Biochemist: The target is a bacterial DUF600 family protein, with this sequence: MQVEEIYLKIGKEVFNAVQSDNWTEAKLYLEVTGDEGNSVVGYTGKYVENENFKHLSVRNIDNAIVDWVADLHKITTEGGNNQWNKAIFTLFPNGNFDTEFIWDQAWHDEIVKLSKS

The starting binder is an antibody Fv, numbered sequentially along each chain: VH: EVQLVQSGAEVKKPGASVKVSCKASGYSFTRGATHWVRQAPGQGLEWIGGILALLGIKKYRQKFQGRVTMTADTSTSTVYMELSSLRSEDTAVYYCARGIGGEFFGFHYATLEVWGQGTLVTVSS VL: DVQVTQSPSSLSASVGDRVTITCRSSQSYEYFYGFDYVSWYLHKPGKAPQLLIYEVEVLDSGVPDRFSGSGSGTDFTLTISSLQPEDFATYYCMQVDGFPGTFGQGTKVEIK

Predicted structure:
Amino acid sequence: MQVEEIYLKIGKEVFNAVQSDNWTEAKLYLEVTGDEGNSVVGYTGKYVENENFKHLSVRNIDNAIVDWVADLHKITTEGGNNQWNKAIFTLFPNGNFDTEFIWDQAWHDEIVKLSKS
Amino acid sequence: EVQLVQSGAEVKKPGASVKVSCKASGYSFTRGATHWVRQAPGQGLEWIGGILALLGIKKYRQKFQGRVTMTADTSTSTVYMELSSLRSEDTAVYYCARGIGGEFFGFHYATLEVWGQGTLVTVSS
Amino acid sequence: DVQVTQSPSSLSASVGDRVTITCRSSQSYEYFYGFDYVSWYLHKPGKAPQLLIYEVEVLDSGVPDRFSGSGSGTDFTLTISSLQPEDFATYYCMQVDGFPGTFGQGTKVEIK
Repeated sequence: MQVEEIYLKIGKEVFNAVQSDNWTEAKLYLEVTGDEGNSVVGYTGKYVENENFKHLSVRNIDNAIVDWVADLHKITTEGGNNQWNKAIFTLFPNGNFDTEFIWDQAWHDEIVKLSKS
Repeated sequence: EVQLVQSGAEVKKPGASVKVSCKASGYSFTRGATHWVRQAPGQGLEWIGGILALLGIKKYRQKFQGRVTMTADTSTSTVYMELSSLRSEDTAVYYCARGIGGEFFGFHYATLEVWGQGTLVTVSS
Repeated sequence: DVQVTQSPSSLSASVGDRVTITCRSSQSYEYFYGFDYVSWYLHKPGKAPQLLIYEVEVLDSGVPDRFSGSGSGTDFTLTISSLQPEDFATYYCMQVDGFPGTFGQGTKVEIK
């Protein structure tokens, strides 16, 4: 799947999960760990309605998003130059979106520690 | 239907160990975290720890660190919690539980939707 | 470590009463997500706990709409708008900030 297709699929899920006709932005927060073929993806989100934050409930998002985010992570980190383990996907009502990739070193170190017996 | 079925009640002496099982059905066992919570008589709910079987990730409340071990058997979709060096204050009903939503957020945002039936562990002389 | 305190520890009420239970943490939970993750549970003797509300305000499937949740920062509230006979139980909040989650000490709702 191409990166553009992945962003469209994520955007559609975020758009459909917003339970408001009067919102200004929505954010989906992503966490990714593990290796190729054995990655674990977490997600949660929020949106702004009339200047108030509301939960973007994970139950309103198709769980297939886990596979799309795993593919996105594989594609965007290929070649080793742009490692990330967290991301923020921001969607606006007009369909514009932005993605911020983040490397959280403390979280990475905790996961490595927790994966040992 | 999503279910968690636990092993039966146990009676143990101080200093012994107990191993409680939690068998899952009707959902993706390996990708979601399983949590353990207990309630001692007259006390509230207390989170013990959790395990994410797919990556072998385990995290325990500090109070239990060194006495608790969580393991998984993916072939039987079963998680185990073993508590060692038992004391009388470990007498409790032990529950396994599983969270809602994204796989990994079960560790960070343990919203416990599905619960096992509970296992009474009695520690007495 | 974070401490989570519910108030009151117990209360007596009649069928039809409005009941309010508060959950307060010793510090605000703020993560890169910028939102609070609090859940509420009902527990009756001899039964497993039951999820009522997650993500502060979202009712779990099948939970009657007489239950509602609200709050932010360190202060969160469960409200039962008109208490029913099946609502006499002990209620727990759980606040999550990474690992591990922390339960409040519980609020027992008894028949008056």

Where does it sit?

Structural biologist: The structures and outcomes here are all computed, and none is measured. The light chain's CDR-L1 lies across target strands bearing Y29, E31, T44 and H55. The heavy chain's CDR-H2 and CDR-H3 cover a hydrophobic patch formed by target V40 and the helical residues W107, I111 and L114. Both chains meet at target R59.

Biochemist: What does light Y33D, in CDR-L1, do?

Structural biologist: It comes out ahead in the prediction and becomes the incumbent. The tyrosine lay against target Y29 and T44 and hydrogen-bonded to E31. Aspartate keeps the Y29 contact and a backbone hydrogen bond to target K46, and now hydrogen-bonds to T44, while light Y31 takes over target E31. A short acceptor probably suits the threonine hydroxyl and leaves room for that neighbour. The gain comes despite losing the bond from light Y37 to target T44 and the salt bridge from heavy K59 to target E110.

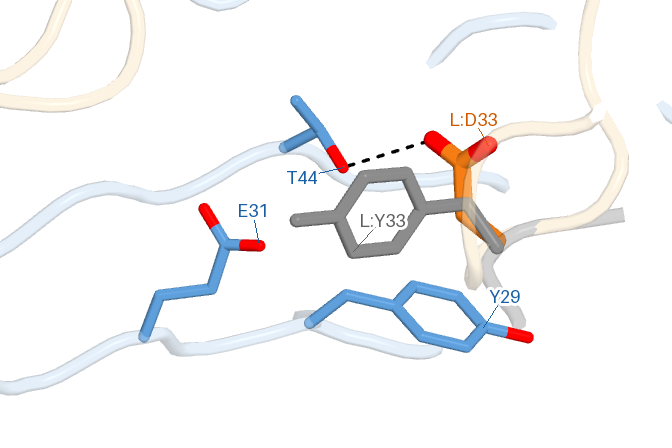
Light Y33D near target Y29, E31 and T44, with the old side chain gray, the new one orange and target residues blue. Here and below, any dashes link polar atoms that lie close in one sampled model; the text follows the consensus of the predictions, so the two can differ.

Biochemist: How about light Y31Q, with light E55S and V56H in CDR-L2?

Structural biologist: The mutant ranks about level, so the incumbent stays. Glutamine gives up target E31 and T44, serine drops the hydrogen bonds to target H55, S57 and V58, and histidine only grazes H55, as valine did. Light V58 gains contact with target H55, but the contacts don't explain why the losses cost so little.

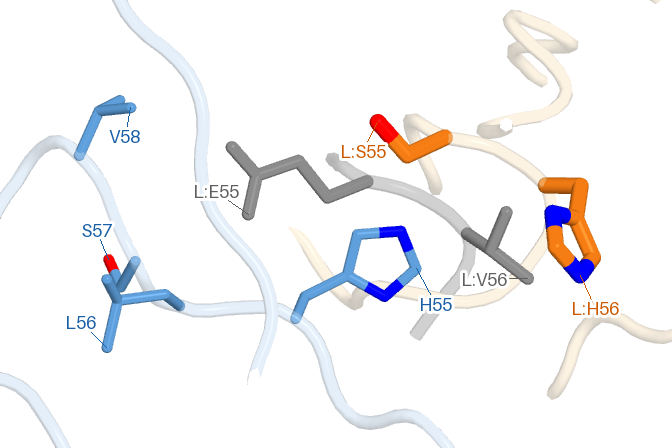
Light E55S and V56H beside target H55, S57 and V58.

Biochemist: And heavy F105R in CDR-H3, with the framework edit light Y54E?

Structural biologist: Predicted binding is much the same, and neither is kept. Heavy position 105 moves from target T44 to V58. Light position 54 trades a hydrogen bond to target S57 and packing against R59 for a salt bridge with R59, possibly an even exchange.

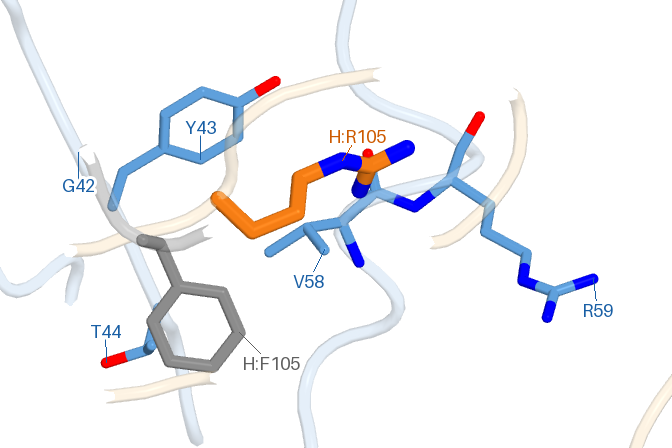
Heavy F105R with target T44, V58 and R59.

Biochemist: What happens with heavy I100E and F107W, both in CDR-H3?

Structural biologist: They roughly tie with the incumbent, which stands. Isoleucine rested against target V58 and R59, whereas glutamate scarcely reaches R59 and forms no salt bridge. The new tryptophan meets the target's W107, where phenylalanine had no steady partner, so gain and loss may cancel.

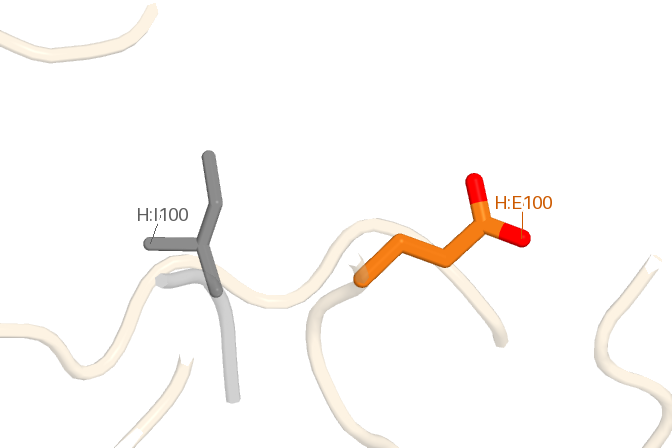
Heavy I100E, with the old binder laid onto the new pose and no target residue close enough to draw.

Biochemist: Suppose heavy I57L in CDR-H2 comes with light D33F and D60E?

Structural biologist: That mutant is predicted to bind worse and is dropped. Heavy L57 adds contact with target I111, and light E60 preserves the salt bridge to target R59. Light F33 lies against target Y29, K86 and I88 without the bonds to T44 and K46, and light Y31 loses its contacts. I suspect that lost polar network, though the edits aren't separated.

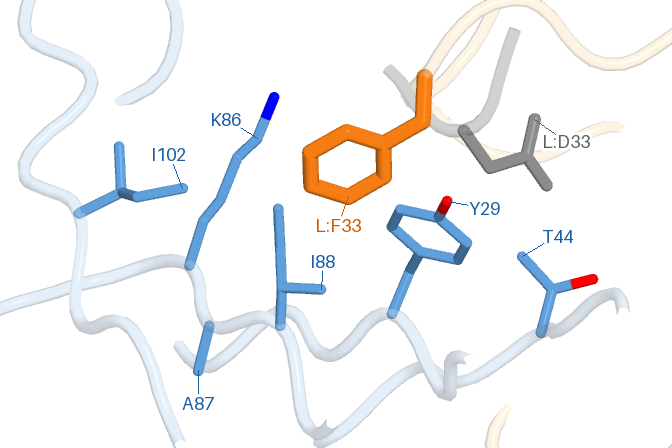
Light D33F among target Y29, T44, K86 and I88.

Biochemist: What about light F32W in CDR-L1 and light V58L in CDR-L2?

Structural biologist: The modelled interaction gets stronger, and both edits carry forward. Tryptophan covers target Y29, E31, K86 and I88 as phenylalanine did, but its ring NH can also donate a hydrogen bond, and one forms with E31. The longer leucine settles against target S57, which valine only brushed. Either edit could be responsible.

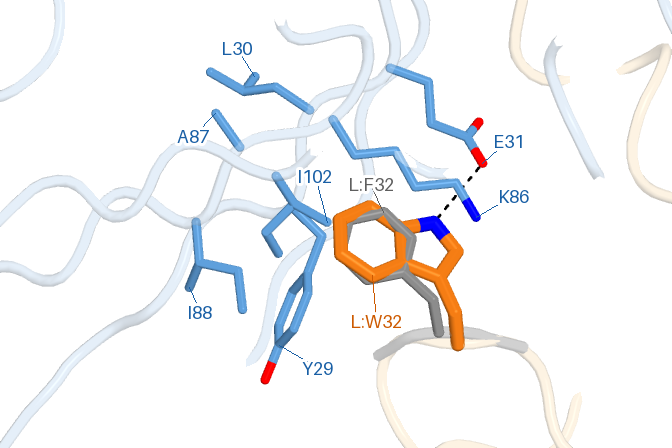
Light F32W among target Y29, E31, K86 and I88.

Biochemist: How do the acid swaps heavy E113D in CDR-H3 and light D60E in CDR-L2 fare?

Structural biologist: The ranking hardly moves, so neither is adopted. Both positions form salt bridges with target R59 before and after, which suggests that the flexible arginine accommodates either length of acid.

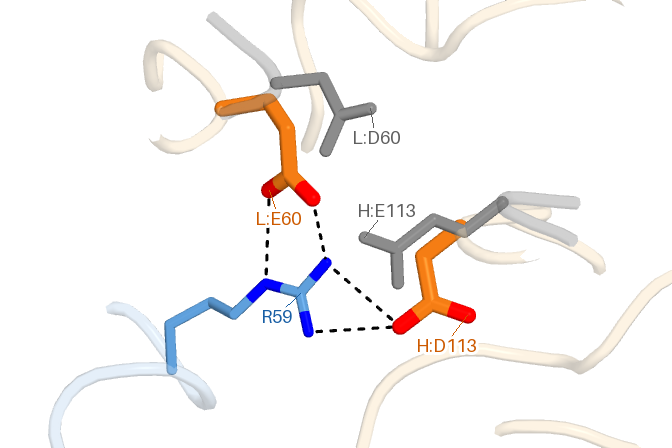
Heavy E113D and light D60E around target R59.

Biochemist: And light W32F with D33Y, restoring those starting residues?

Structural biologist: This ranks lower, and the incumbent holds. Phenylalanine still packs in the same area but cannot hydrogen-bond to target E31. Tyrosine bonds to E31 instead of T44. Light Y37 regains its bond to target T44, but that apparently doesn't make up for the tryptophan and aspartate.

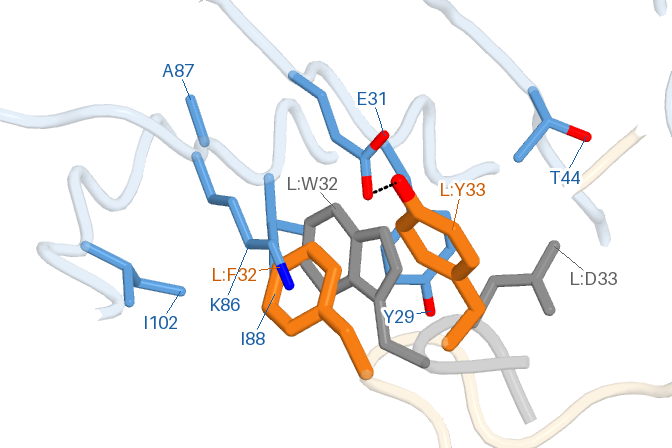
Light W32F and D33Y with target Y29, E31, T44 and I88.

Biochemist: What of heavy K58S in CDR-H2, paired with light W32Q?

Structural biologist: The pair is inferior by the score and is set aside. Heavy position 58 stays at the fringe, near target L114 and S117. Glutamine retains only target Y29, losing E31, K86 and I88. The likely lesson is that this surface needs a broad ring, which a slender amide cannot replace.

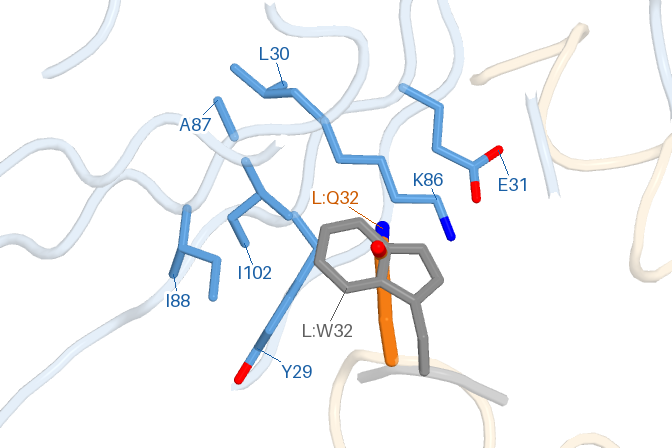
Light W32Q with target Y29, E31, K86 and I88.

Biochemist: Then heavy L52V in CDR-H2 and light Y37F in CDR-L1?

Structural biologist: The prediction is essentially unchanged, and we keep the incumbent. Valine still reaches target V40, while phenylalanine holds target T44 and lets go of H55. Both positions seem to tolerate a little trimming.

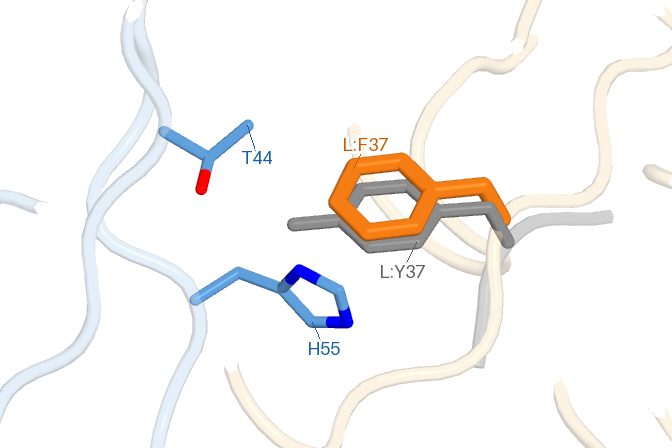
Light Y37F beside target T44 and H55.

Biochemist: What do light Y31M and G34R do in CDR-L1?

Structural biologist: They come out about even and aren't carried on. Methionine loses the tyrosine's bond to target E31 and its contact with T44. Arginine, like the glycine before it, finds no lasting partner. Light Y31 looks dispensable despite its hydrogen bond, as the mutant containing Y31Q also suggests.

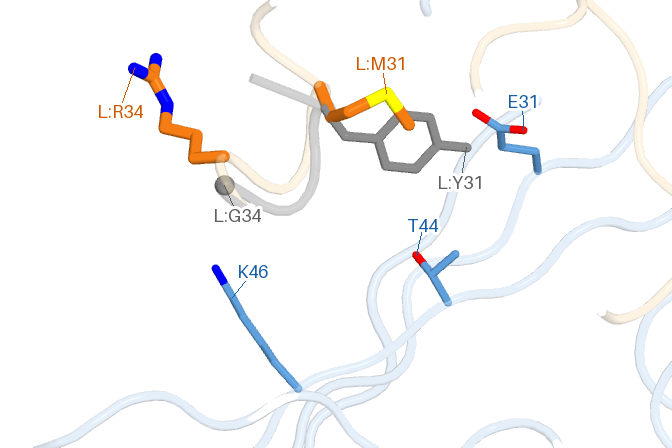
Light Y31M and G34R near target E31, T44 and K46.

Biochemist: How about heavy K58V and H108W, with light E57P?

Structural biologist: This mutant is predicted to bind better, and all three edits enter the incumbent. In CDR-H3, histidine only skimmed target W107, whereas tryptophan lies against W107, I111 and L114. Heavy position 58 remains marginal at target L114, as does light position 57, in CDR-L2, at target H55. Covering the hydrophobic helical patch is the plausible cause, although no mutant isolates it.

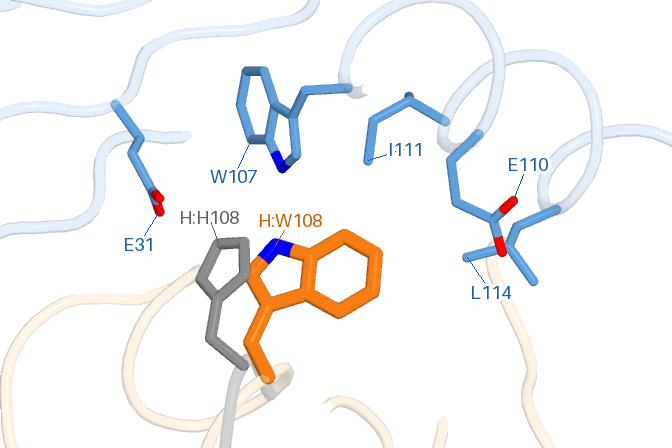
Heavy H108W with target W107, I111 and L114.

Biochemist: And heavy G101M and F104M in CDR-H3, plus light D33Q?

Structural biologist: They come out far behind in the prediction and are discarded. Heavy F104 covered target V40, W107 and I111, but methionine leaves that patch for E31 and G42. Light Q33 touches target Y29 and T44 without the hydrogen bonds to T44 and K46. Heavy position 101 stays peripheral. Disturbing two regions together may explain the size of the drop.

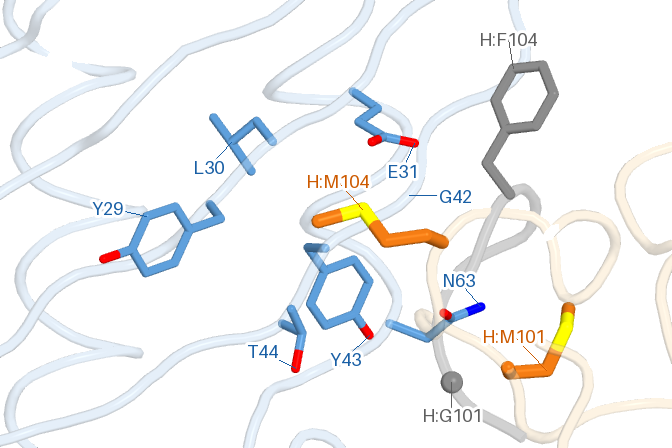
Heavy F104M and G101M near target E31, G42, Y43 and N63.

Biochemist: What follows from heavy V58S with light D33Y and L58Q?

Structural biologist: The modelled interaction gets much weaker, so the incumbent remains. Tyrosine sits against target Y29 and T44 with neither of aspartate's hydrogen bonds, and glutamine loses leucine's contacts with target H55 and S57. Light F35 also slips off target F53 and K54. Heavy position 58 is marginal either way, so the light edits are the likelier cause.

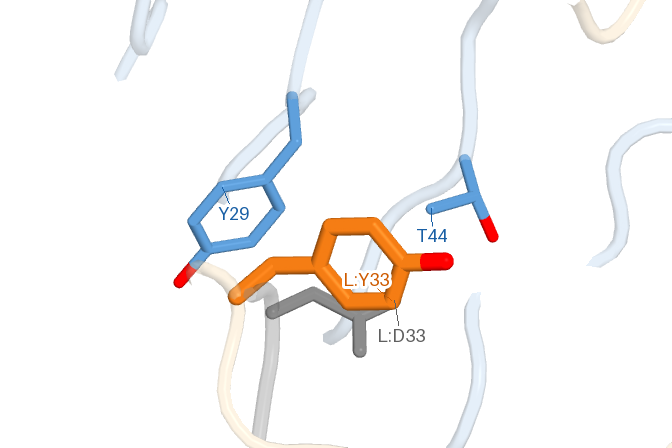
Light D33Y beside target Y29 and T44.

Biochemist: What about heavy G101L and G102W in CDR-H3, with light V56L?

Structural biologist: The score can hardly tell this mutant from the incumbent, which stays. Heavy L101 has no stable contact, and heavy W102 only brushes target Y43 and N63. Light position 56 loses its backbone hydrogen bond to target H55. The extra bulk seems tolerated but adds no real packing.

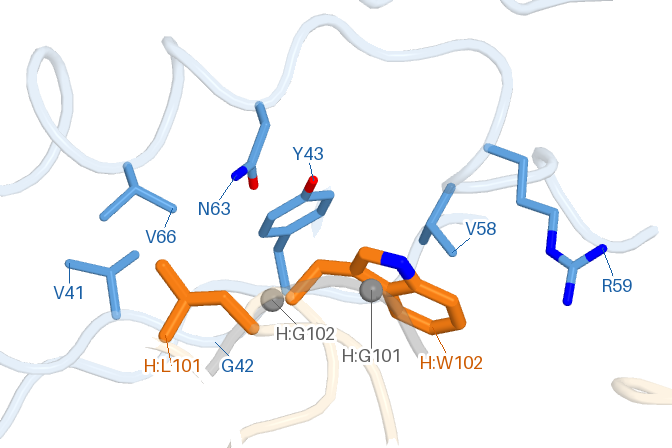
Heavy G102W and G101L near target Y43, V58 and N63.

Biochemist: And heavy W108H and E113D, together with light D33Y?

Structural biologist: That ranks far lower and isn't kept. Histidine abandons target W107, I111 and L114, and tyrosine again lacks the bonds to target T44 and K46. Heavy D113 keeps its salt bridge with target R59 and is tolerated in an earlier mutant, which points to the other two edits.

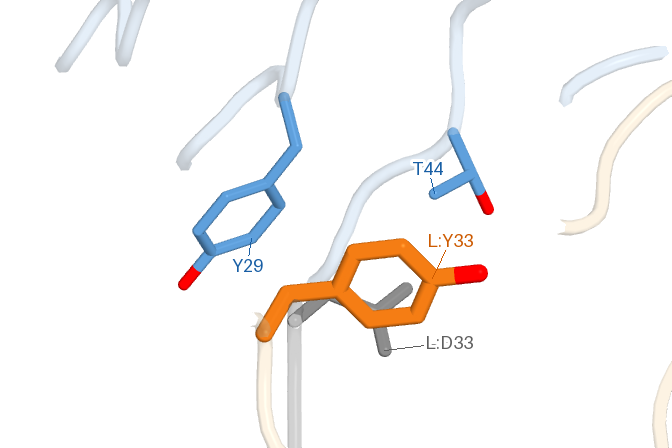
Light D33Y with target Y29 and T44.

Biochemist: Which design is best overall?

Structural biologist: The one carrying heavy K58V and H108W with light F32W, Y33D, E57P and V58L. It is predicted to bind far better than the start, with a confidently modelled interface. Its sequence is: VH: EVQLVQSGAEVKKPGASVKVSCKASGYSFTRGATHWVRQAPGQGLEWIGGILALLGIVKYRQKFQGRVTMTADTSTSTVYMELSSLRSEDTAVYYCARGIGGEFFGFWYATLEVWGQGTLVTVSS VL: DVQVTQSPSSLSASVGDRVTITCRSSQSYEYWDGFDYVSWYLHKPGKAPQLLIYEVPLLDSGVPDRFSGSGSGTDFTLTISSLQPEDFATYYCMQVDGFPGTFGQGTKVEIK

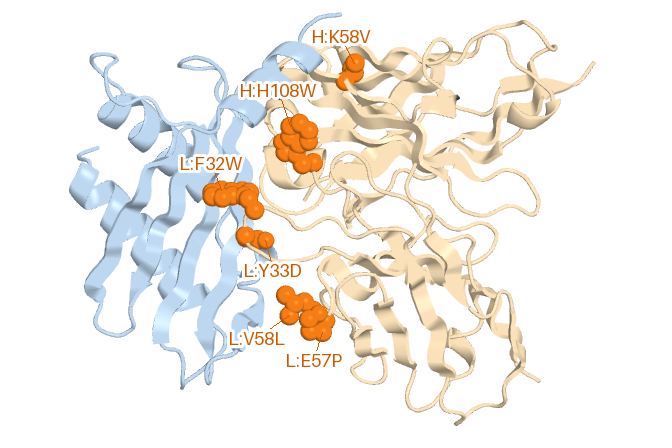
The whole final complex, with the target pale blue, the binder pale orange and side chains that differ from the start as orange spheres.

Biochemist: So what does this target want from a binder?

Structural biologist: On the strands, the predictions favor aspartate at light 33, a short acceptor for target T44 and the only edit tested alone. Beside it they favor a broad aromatic at light 32, with tryptophan covering target Y29, K86 and I88 and bonding to E31. Over target V40, W107, I111 and L114, they favor large hydrophobic rings such as heavy F104 and W108, and near target H55 and S57 a leucine at light 58, though these preferences rest on combined edits. Acids at heavy 113 and light 60 pair with target R59, and either length serves.

The predictions argue against tyrosine, phenylalanine or glutamine at light 33, and against giving up the large rings at light 32, heavy 104 and heavy 108. Bulk or charge that finds no partner on the target brings no predicted gain.